Designing a minibinder against a BFN domain

The starting design is a 70-residue minibinder whose two helices lie against a BFN domain-containing protein from Acidimicrobiaceae.

Target sequence: MVEVEVAGVKVDLRSNSPVLLLQELSTPYRVVPIFIGVPEANAIDLAIANVDPPRPLTHDLACTFLEVLDAQISQVVVTEVRNGTYYAEVTLVANGIEHRISARPSDSVALAIRSGASIFIDEAIMNAEGTVFDETQADSGPQVQQEEIVGEFRDFLKSIRPEDFSD

Starting design: SASSAAARAARRRRQRIRRELKRFKRRLKRLEDIMRENGSGSEEQIEQLEEAQEVIDFLLDRLEEVARRR

Binder helix 1 makes polar contacts around target N50 and I113 and runs along a target helix bearing I149, F153 and F156. Helix 2 reaches from target Q146 to F165. All structures and binding effects described here come from computer prediction, with no laboratory measurement behind them. Each step makes substitutions in the best binder design so far and is compared with it.

1. What happens with L28I and L31V in helix 1? Prediction: Computed binding stays about the same. I28 rests on target I149 as leucine did, while the shorter V31 keeps target Q145 and Q146 but loses P142. Both sites remain hydrophobic, which may explain the tolerance. Neither substitution is kept.

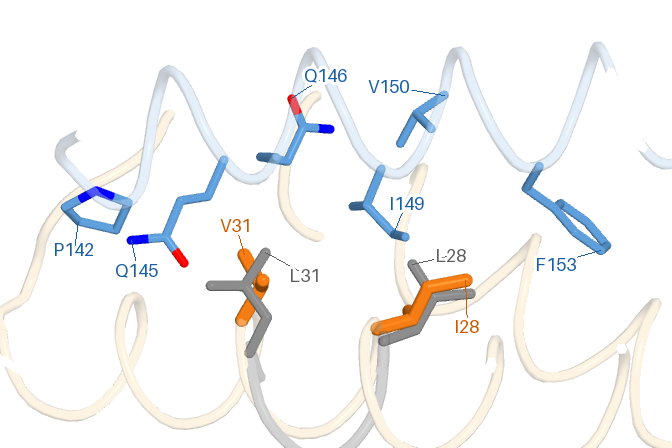
L28I and L31V near target P142, Q146 and I149, with old side chains gray, new ones orange and target residues blue. Throughout, dashed lines are the polar contacts of just the one model drawn; only those that persist from model to model count as bonds in the text.

2. How do R13S and I17F in helix 1 affect binding? Prediction: The design is predicted to bind worse. Serine trades arginine's salt bridge to target D164 for a hydrogen bond and loses the bond to the target S159 backbone. F17 keeps target F156 and I160 but exchanges D164 for F165. The lost charge pair is a plausible cause, though the substitutions are not tested separately. Both are dropped.

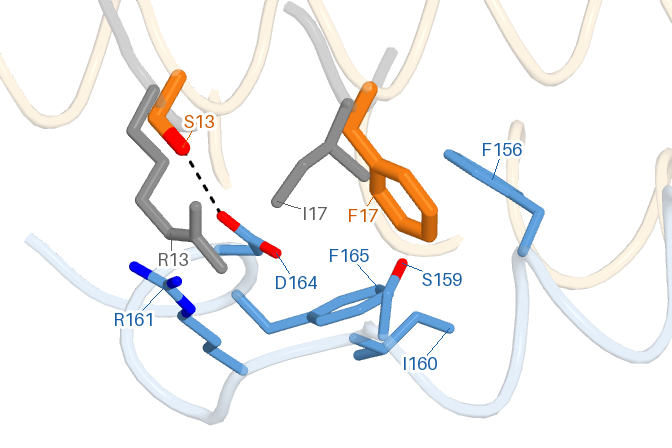
R13S and I17F beside target F156, S159, I160 and D164.

3. What does R14Q in helix 1 do? Prediction: The modelled interface is essentially unchanged. Arginine only grazes target D164 and D167, whereas glutamine hydrogen-bonds to the D164 backbone. The new bond brings no evident benefit, and R14 stays.

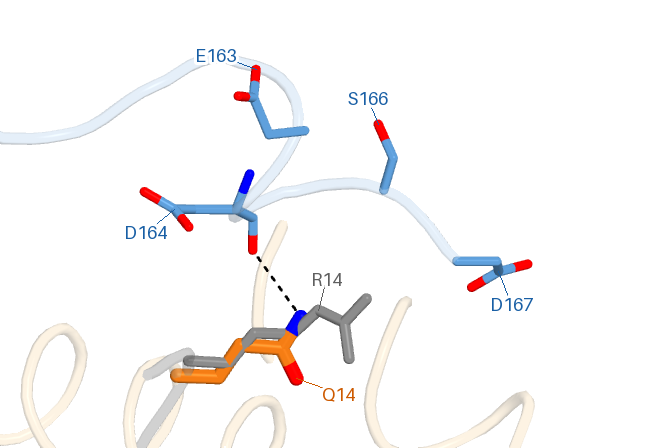
R14Q near target D164, S166 and D167.

4. What follows from M35V in helix 1 with Q45S in helix 2? Prediction: Computed binding holds level. Valine loses methionine's contact with target Q146 and hardly reaches P142. S45 keeps a backbone hydrogen bond to target Q146 and adds a side-chain bond, perhaps offsetting that loss. Neither is retained.

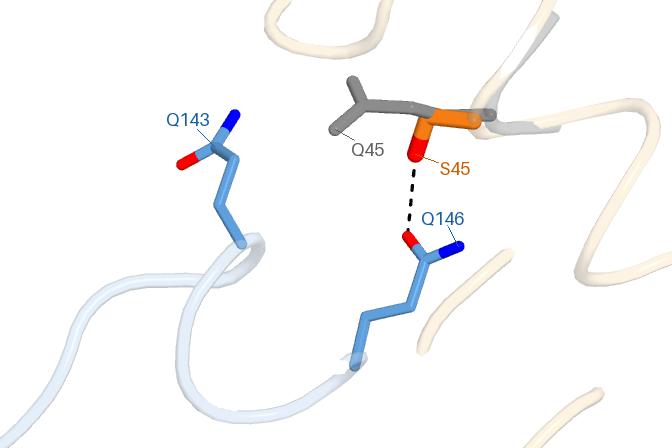
Q45S beside target Q143 and Q146.

5. How does R19N in helix 1 fare? Prediction: The modelled interface improves. Asparagine keeps the hydrogen bond to the target I113 backbone, while giving up arginine's packing there and its bond to target N50. Binder R8, R12 and Q15 gain contacts with target E67, T64 and G116, respectively, suggesting that a shorter side chain lets this end of the helix settle closer. R19N is carried forward.

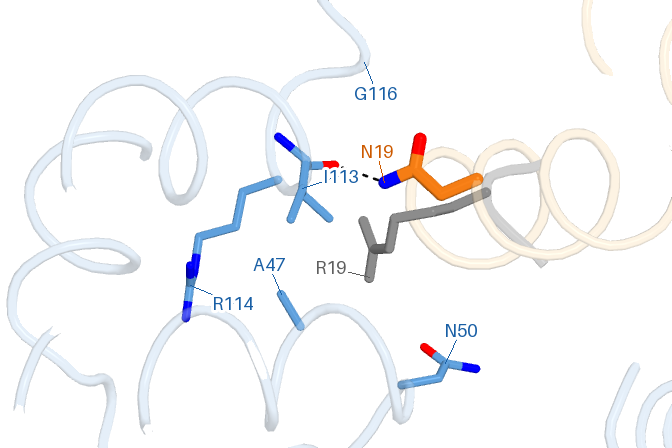
R19N among target N50, I113, R114 and G116.

6. What about Q15Y in helix 1 with I56Y in helix 2? Prediction: Computed binding goes down sharply. Y15 keeps target S115 but loses G116, Y56 still lies against target F153, and binder M35 loses target Q146. These modest changes do not explain so large a fall, although either bulky ring might fit poorly. Both are discarded.

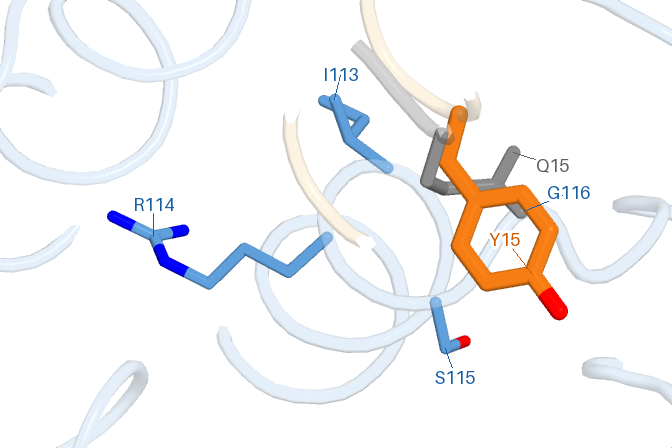
Q15Y beside target R114, S115 and G116.

7. Does I17L in helix 1 change anything? Prediction: The design is predicted to bind about as well. Leucine keeps target F156 and D164 but loses I160. A similarly sized hydrophobic side chain seems to serve equally well, and I17 remains.

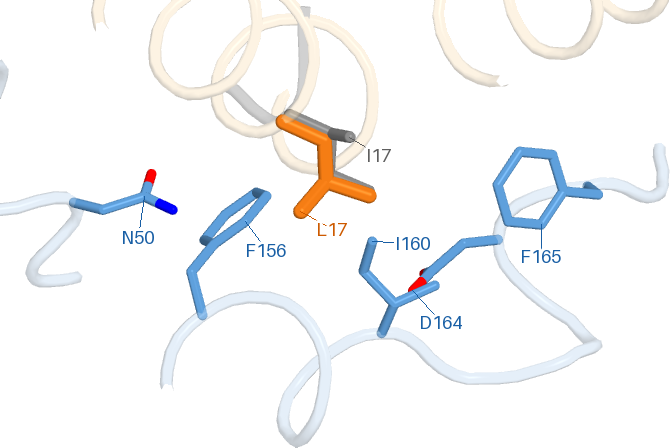
I17L near target F156, I160 and D164.

8. What comes of F24W in helix 1 and R62I in helix 2? Prediction: Computed binding scarcely moves. Tryptophan keeps phenylalanine's contacts with target E152, F153 and F156 and adds I149, while I62 touches target F165 as arginine did. Binder I17 shifts from target F156 and I160 to F165, so the larger ring may simply redistribute the packing. Neither is kept.

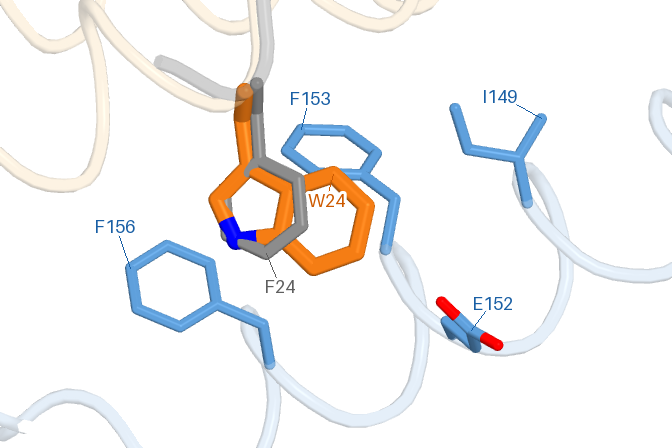
F24W against target I149, E152, F153 and F156.

9. How does the design respond to Q15L and E20L in helix 1? Prediction: The modelled interface is comparable. L15 retains target S115 without G116, and L20 lies against target N50 and F156 as glutamate did. Extra hydrophobicity appears to offer nothing at these partly polar sites, and both substitutions are set aside.

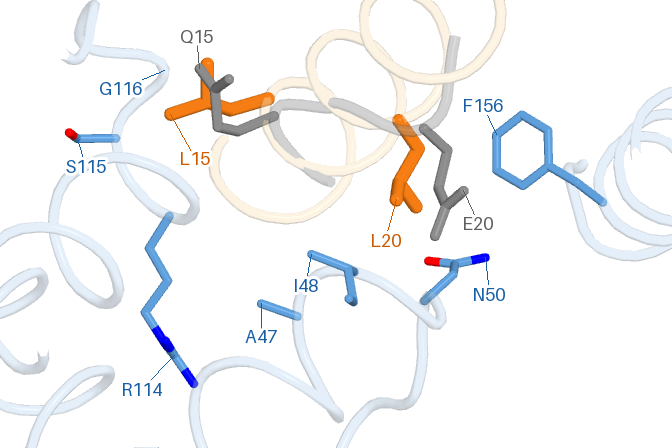
Q15L and E20L near target N50, S115, G116 and F156.

10. What is the effect of M35F in helix 1 with L63P in helix 2? Prediction: Computed binding shows no real change. F35 keeps target P142 and swaps Q146 for Q143. P63 still touches target F165, but binder L59 and R62 no longer do, perhaps because proline distorts the helix. Binder I17 picks up that same target ring, which may compensate. The pair is not adopted.

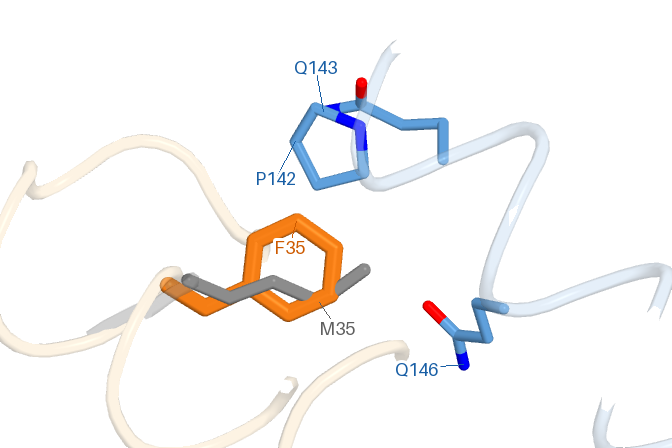
M35F beside target P142, Q143 and Q146.

11. How does M35Q in helix 1 perform alone? Prediction: The design is predicted to bind much as before. Glutamine replaces methionine's packing against target P142 and Q146 with a hydrogen bond to Q146, apparently an even exchange. M35 stays.

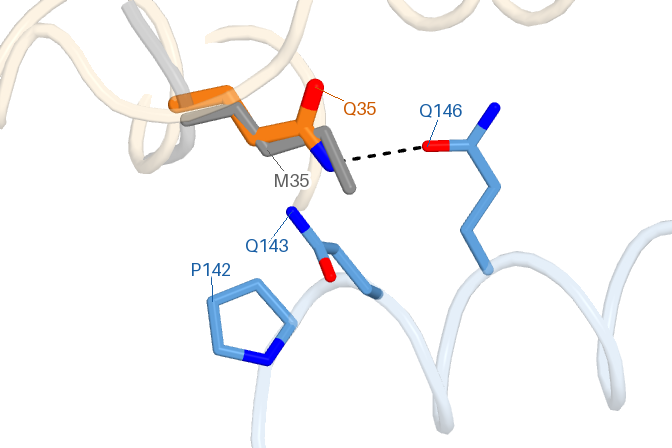
M35Q near target P142, Q143 and Q146.

12. What happens with F24M in helix 1? Prediction: The modelled interface deteriorates. Methionine keeps target F153 and F156 but loses E152. Since tryptophan is tolerated in step 8, a broad aromatic face probably covers this patch better than a flexible chain. F24 is retained.

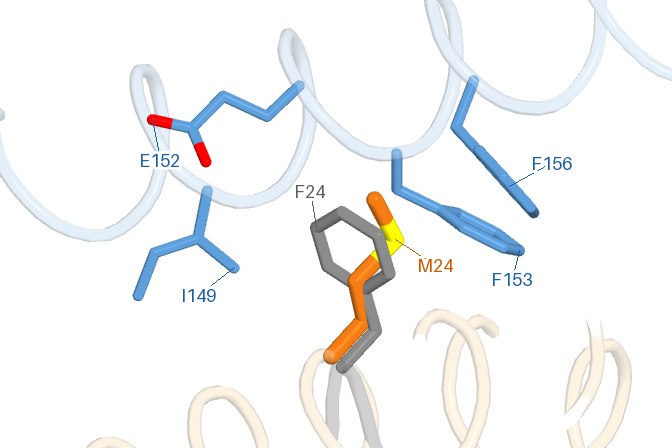
F24M against target E152, F153 and F156.

13. What do L21K and K22V in helix 1 bring? Prediction: The design is predicted to bind far worse. Lysine loses leucine's contact with target F156, while position 22 makes no lasting target contact in either form. Binder M35 and Q48 also lose target Q146. A charge beside the aromatic patch may unsettle the fit, but valine, which favors helices less than lysine, could contribute. Both are dropped.

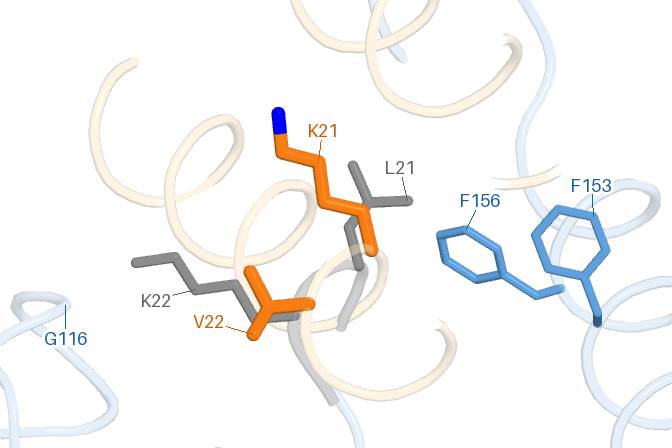
L21K and K22V with target G116, F153 and F156.

14. What results from N19G in helix 1 and S40A in the connecting loop? Prediction: Computed binding goes down. Glycine loses the hydrogen bond to the target I113 backbone, and binder R8 loses target E67. Position 40 only brushes target P142 either way. Glycine is the likelier cause, since it removes the bonding side chain and tends to loosen helices. Neither is kept.

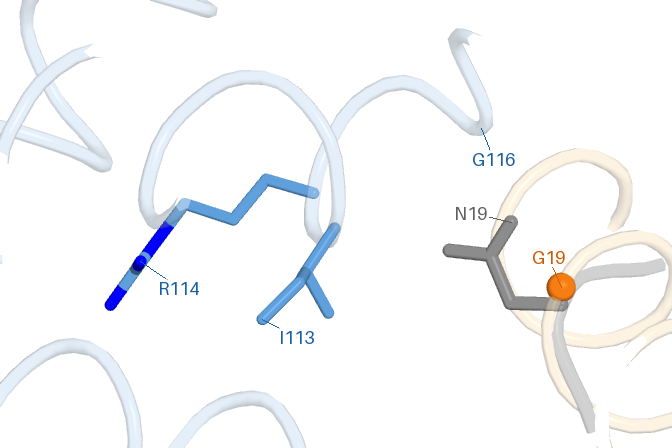
N19G beside target I113, R114 and G116.

15. How do M35Y in helix 1 and Q45N in helix 2 fare? Prediction: The design is predicted to bind better. Tyrosine keeps methionine's packing on target P142 and hydrogen-bonds to Q146, combining features that phenylalanine and glutamine offer separately. Position 45 goes from packing against target Q146 to a backbone hydrogen bond with it. Binder L31, I34 and Q48 also gain packing. Tyrosine's dual role may help, but the gain belongs to the pair, and both are carried forward.

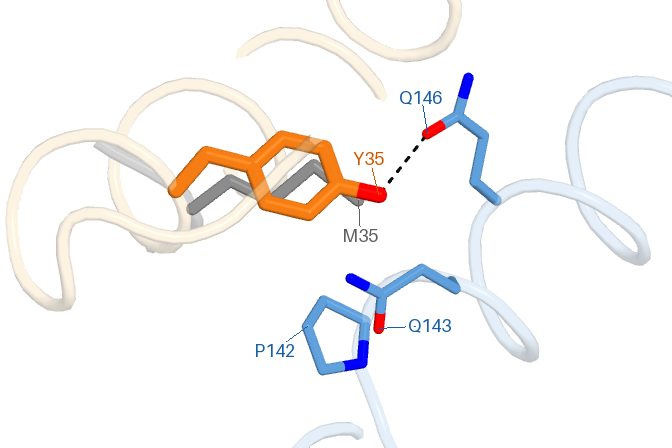
M35Y beside target P142, Q143 and Q146.

16. What does L59F in helix 2 do? Prediction: Computed binding remains level. Phenylalanine keeps target F165 and adds L157 and I160, while binder A52 loses target F153. The extra bulk may gain packing in one place at the expense of another. L59 stays.

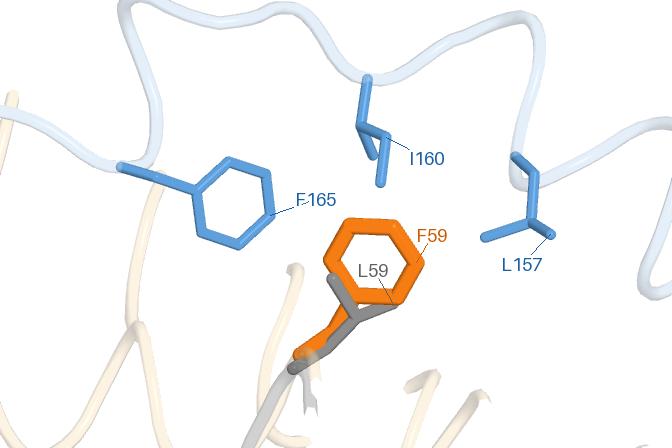
L59F near target L157, I160 and F165.

17. What follows from S3N near the N-terminus and E20Q in helix 1? Prediction: Computed binding goes up. Position 3 has no stable target contact before or after. Q20 stays against target F156 and N50, and its hydrogen bond moves from N50 to the target I48 backbone. Binder R23 gains a bond to the target A7 backbone. Unlike glutamate or leucine, glutamine can donate a side-chain hydrogen bond, which may matter, although S3N is not tested separately. Both are carried forward.

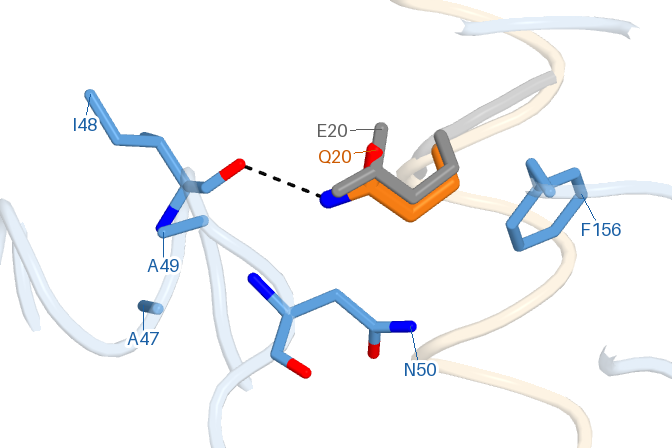
E20Q near target I48, N50 and F156.

18. What about L21A and R26F in helix 1? Prediction: The modelled interface improves. Alanine still touches target F156, so leucine's bulk seems dispensable. F26 gives up arginine's salt bridge to target E5 but packs against target E5, Q23, L25 and Y29. Binder R23 takes over the salt bridge, while its bond to target A7 and binder Q20's bond to target I48 disappear. The ring's wider coverage may help, though neither substitution is isolated. Both are kept.

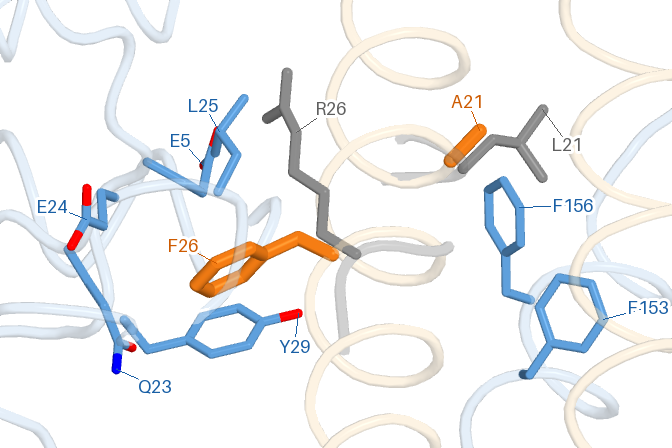
L21A and R26F with target E5, Q23, L25, Y29 and F156.

19. How does R14Q in helix 1 behave in this setting? Prediction: The design is predicted to bind about equally well. Arginine now rests on target D164 and hydrogen-bonds to the target S166 backbone, whereas glutamine bonds to the backbone of both. As in step 3, either polar side chain seems adequate, and R14 stays.

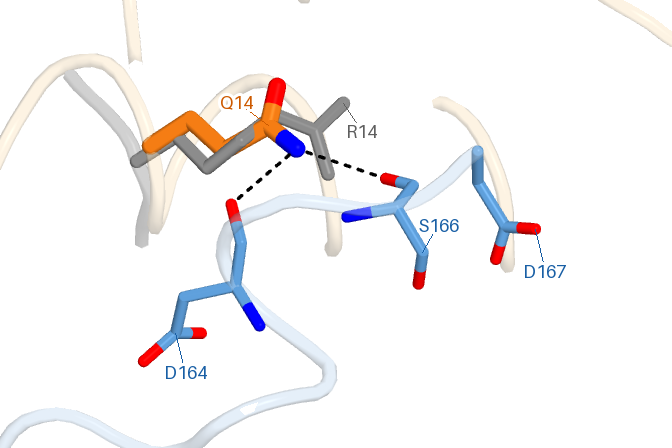
R14Q beside target D164, S166 and D167.

The best design overall comes from step 18 and carries S3N, R19N, E20Q, L21A, R26F, M35Y and Q45N. It is predicted to bind far better than the starting design, with a confidently modelled interface.

Final design: SANSAAARAARRRRQRIRNQAKRFKFRLKRLEDIYRENGSGSEENIEQLEEAQEVIDFLLDRLEEVARRR

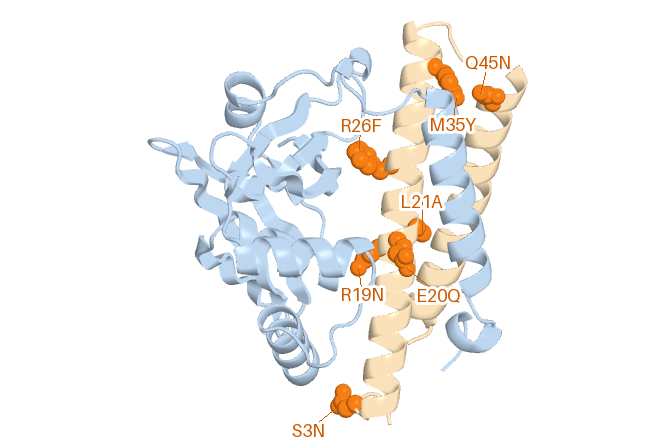
The final complex, with the target pale blue, the binder pale orange and side chains that differ from the start as orange spheres.

The predictions favor a hydrophobic center against target I149, F153, F156, I160 and F165. That means an aromatic residue at binder position 24, an uncharged residue at 21, where alanine suffices, and aliphatic side chains at 17, 28, 56 and 59. Larger rings at 24 and 59 bring no computed gain.

Around this center, the predictions favor asparagine at binder position 19 for the target I113 backbone, the clearest gain from a single substitution. With less certainty, because they arrive in pairs, they favor binder Q20 by target N50, binder F26 against target L25 and Y29, and binder Y35 and N45 around target P142 and Q146. Binder arginines at 13, 16, 23 and 27 complement the target's acidic D164, D52, E5 and E152, respectively.

In the binder, the predictions argue against methionine at 24 and against the pairs R13S with I17F, N19G with S40A, and especially Q15Y with I56Y and L21K with K22V. Overall, they favor nonpolar packing on the target's aromatic patch, bordered by polar side chains sized to reach their partners.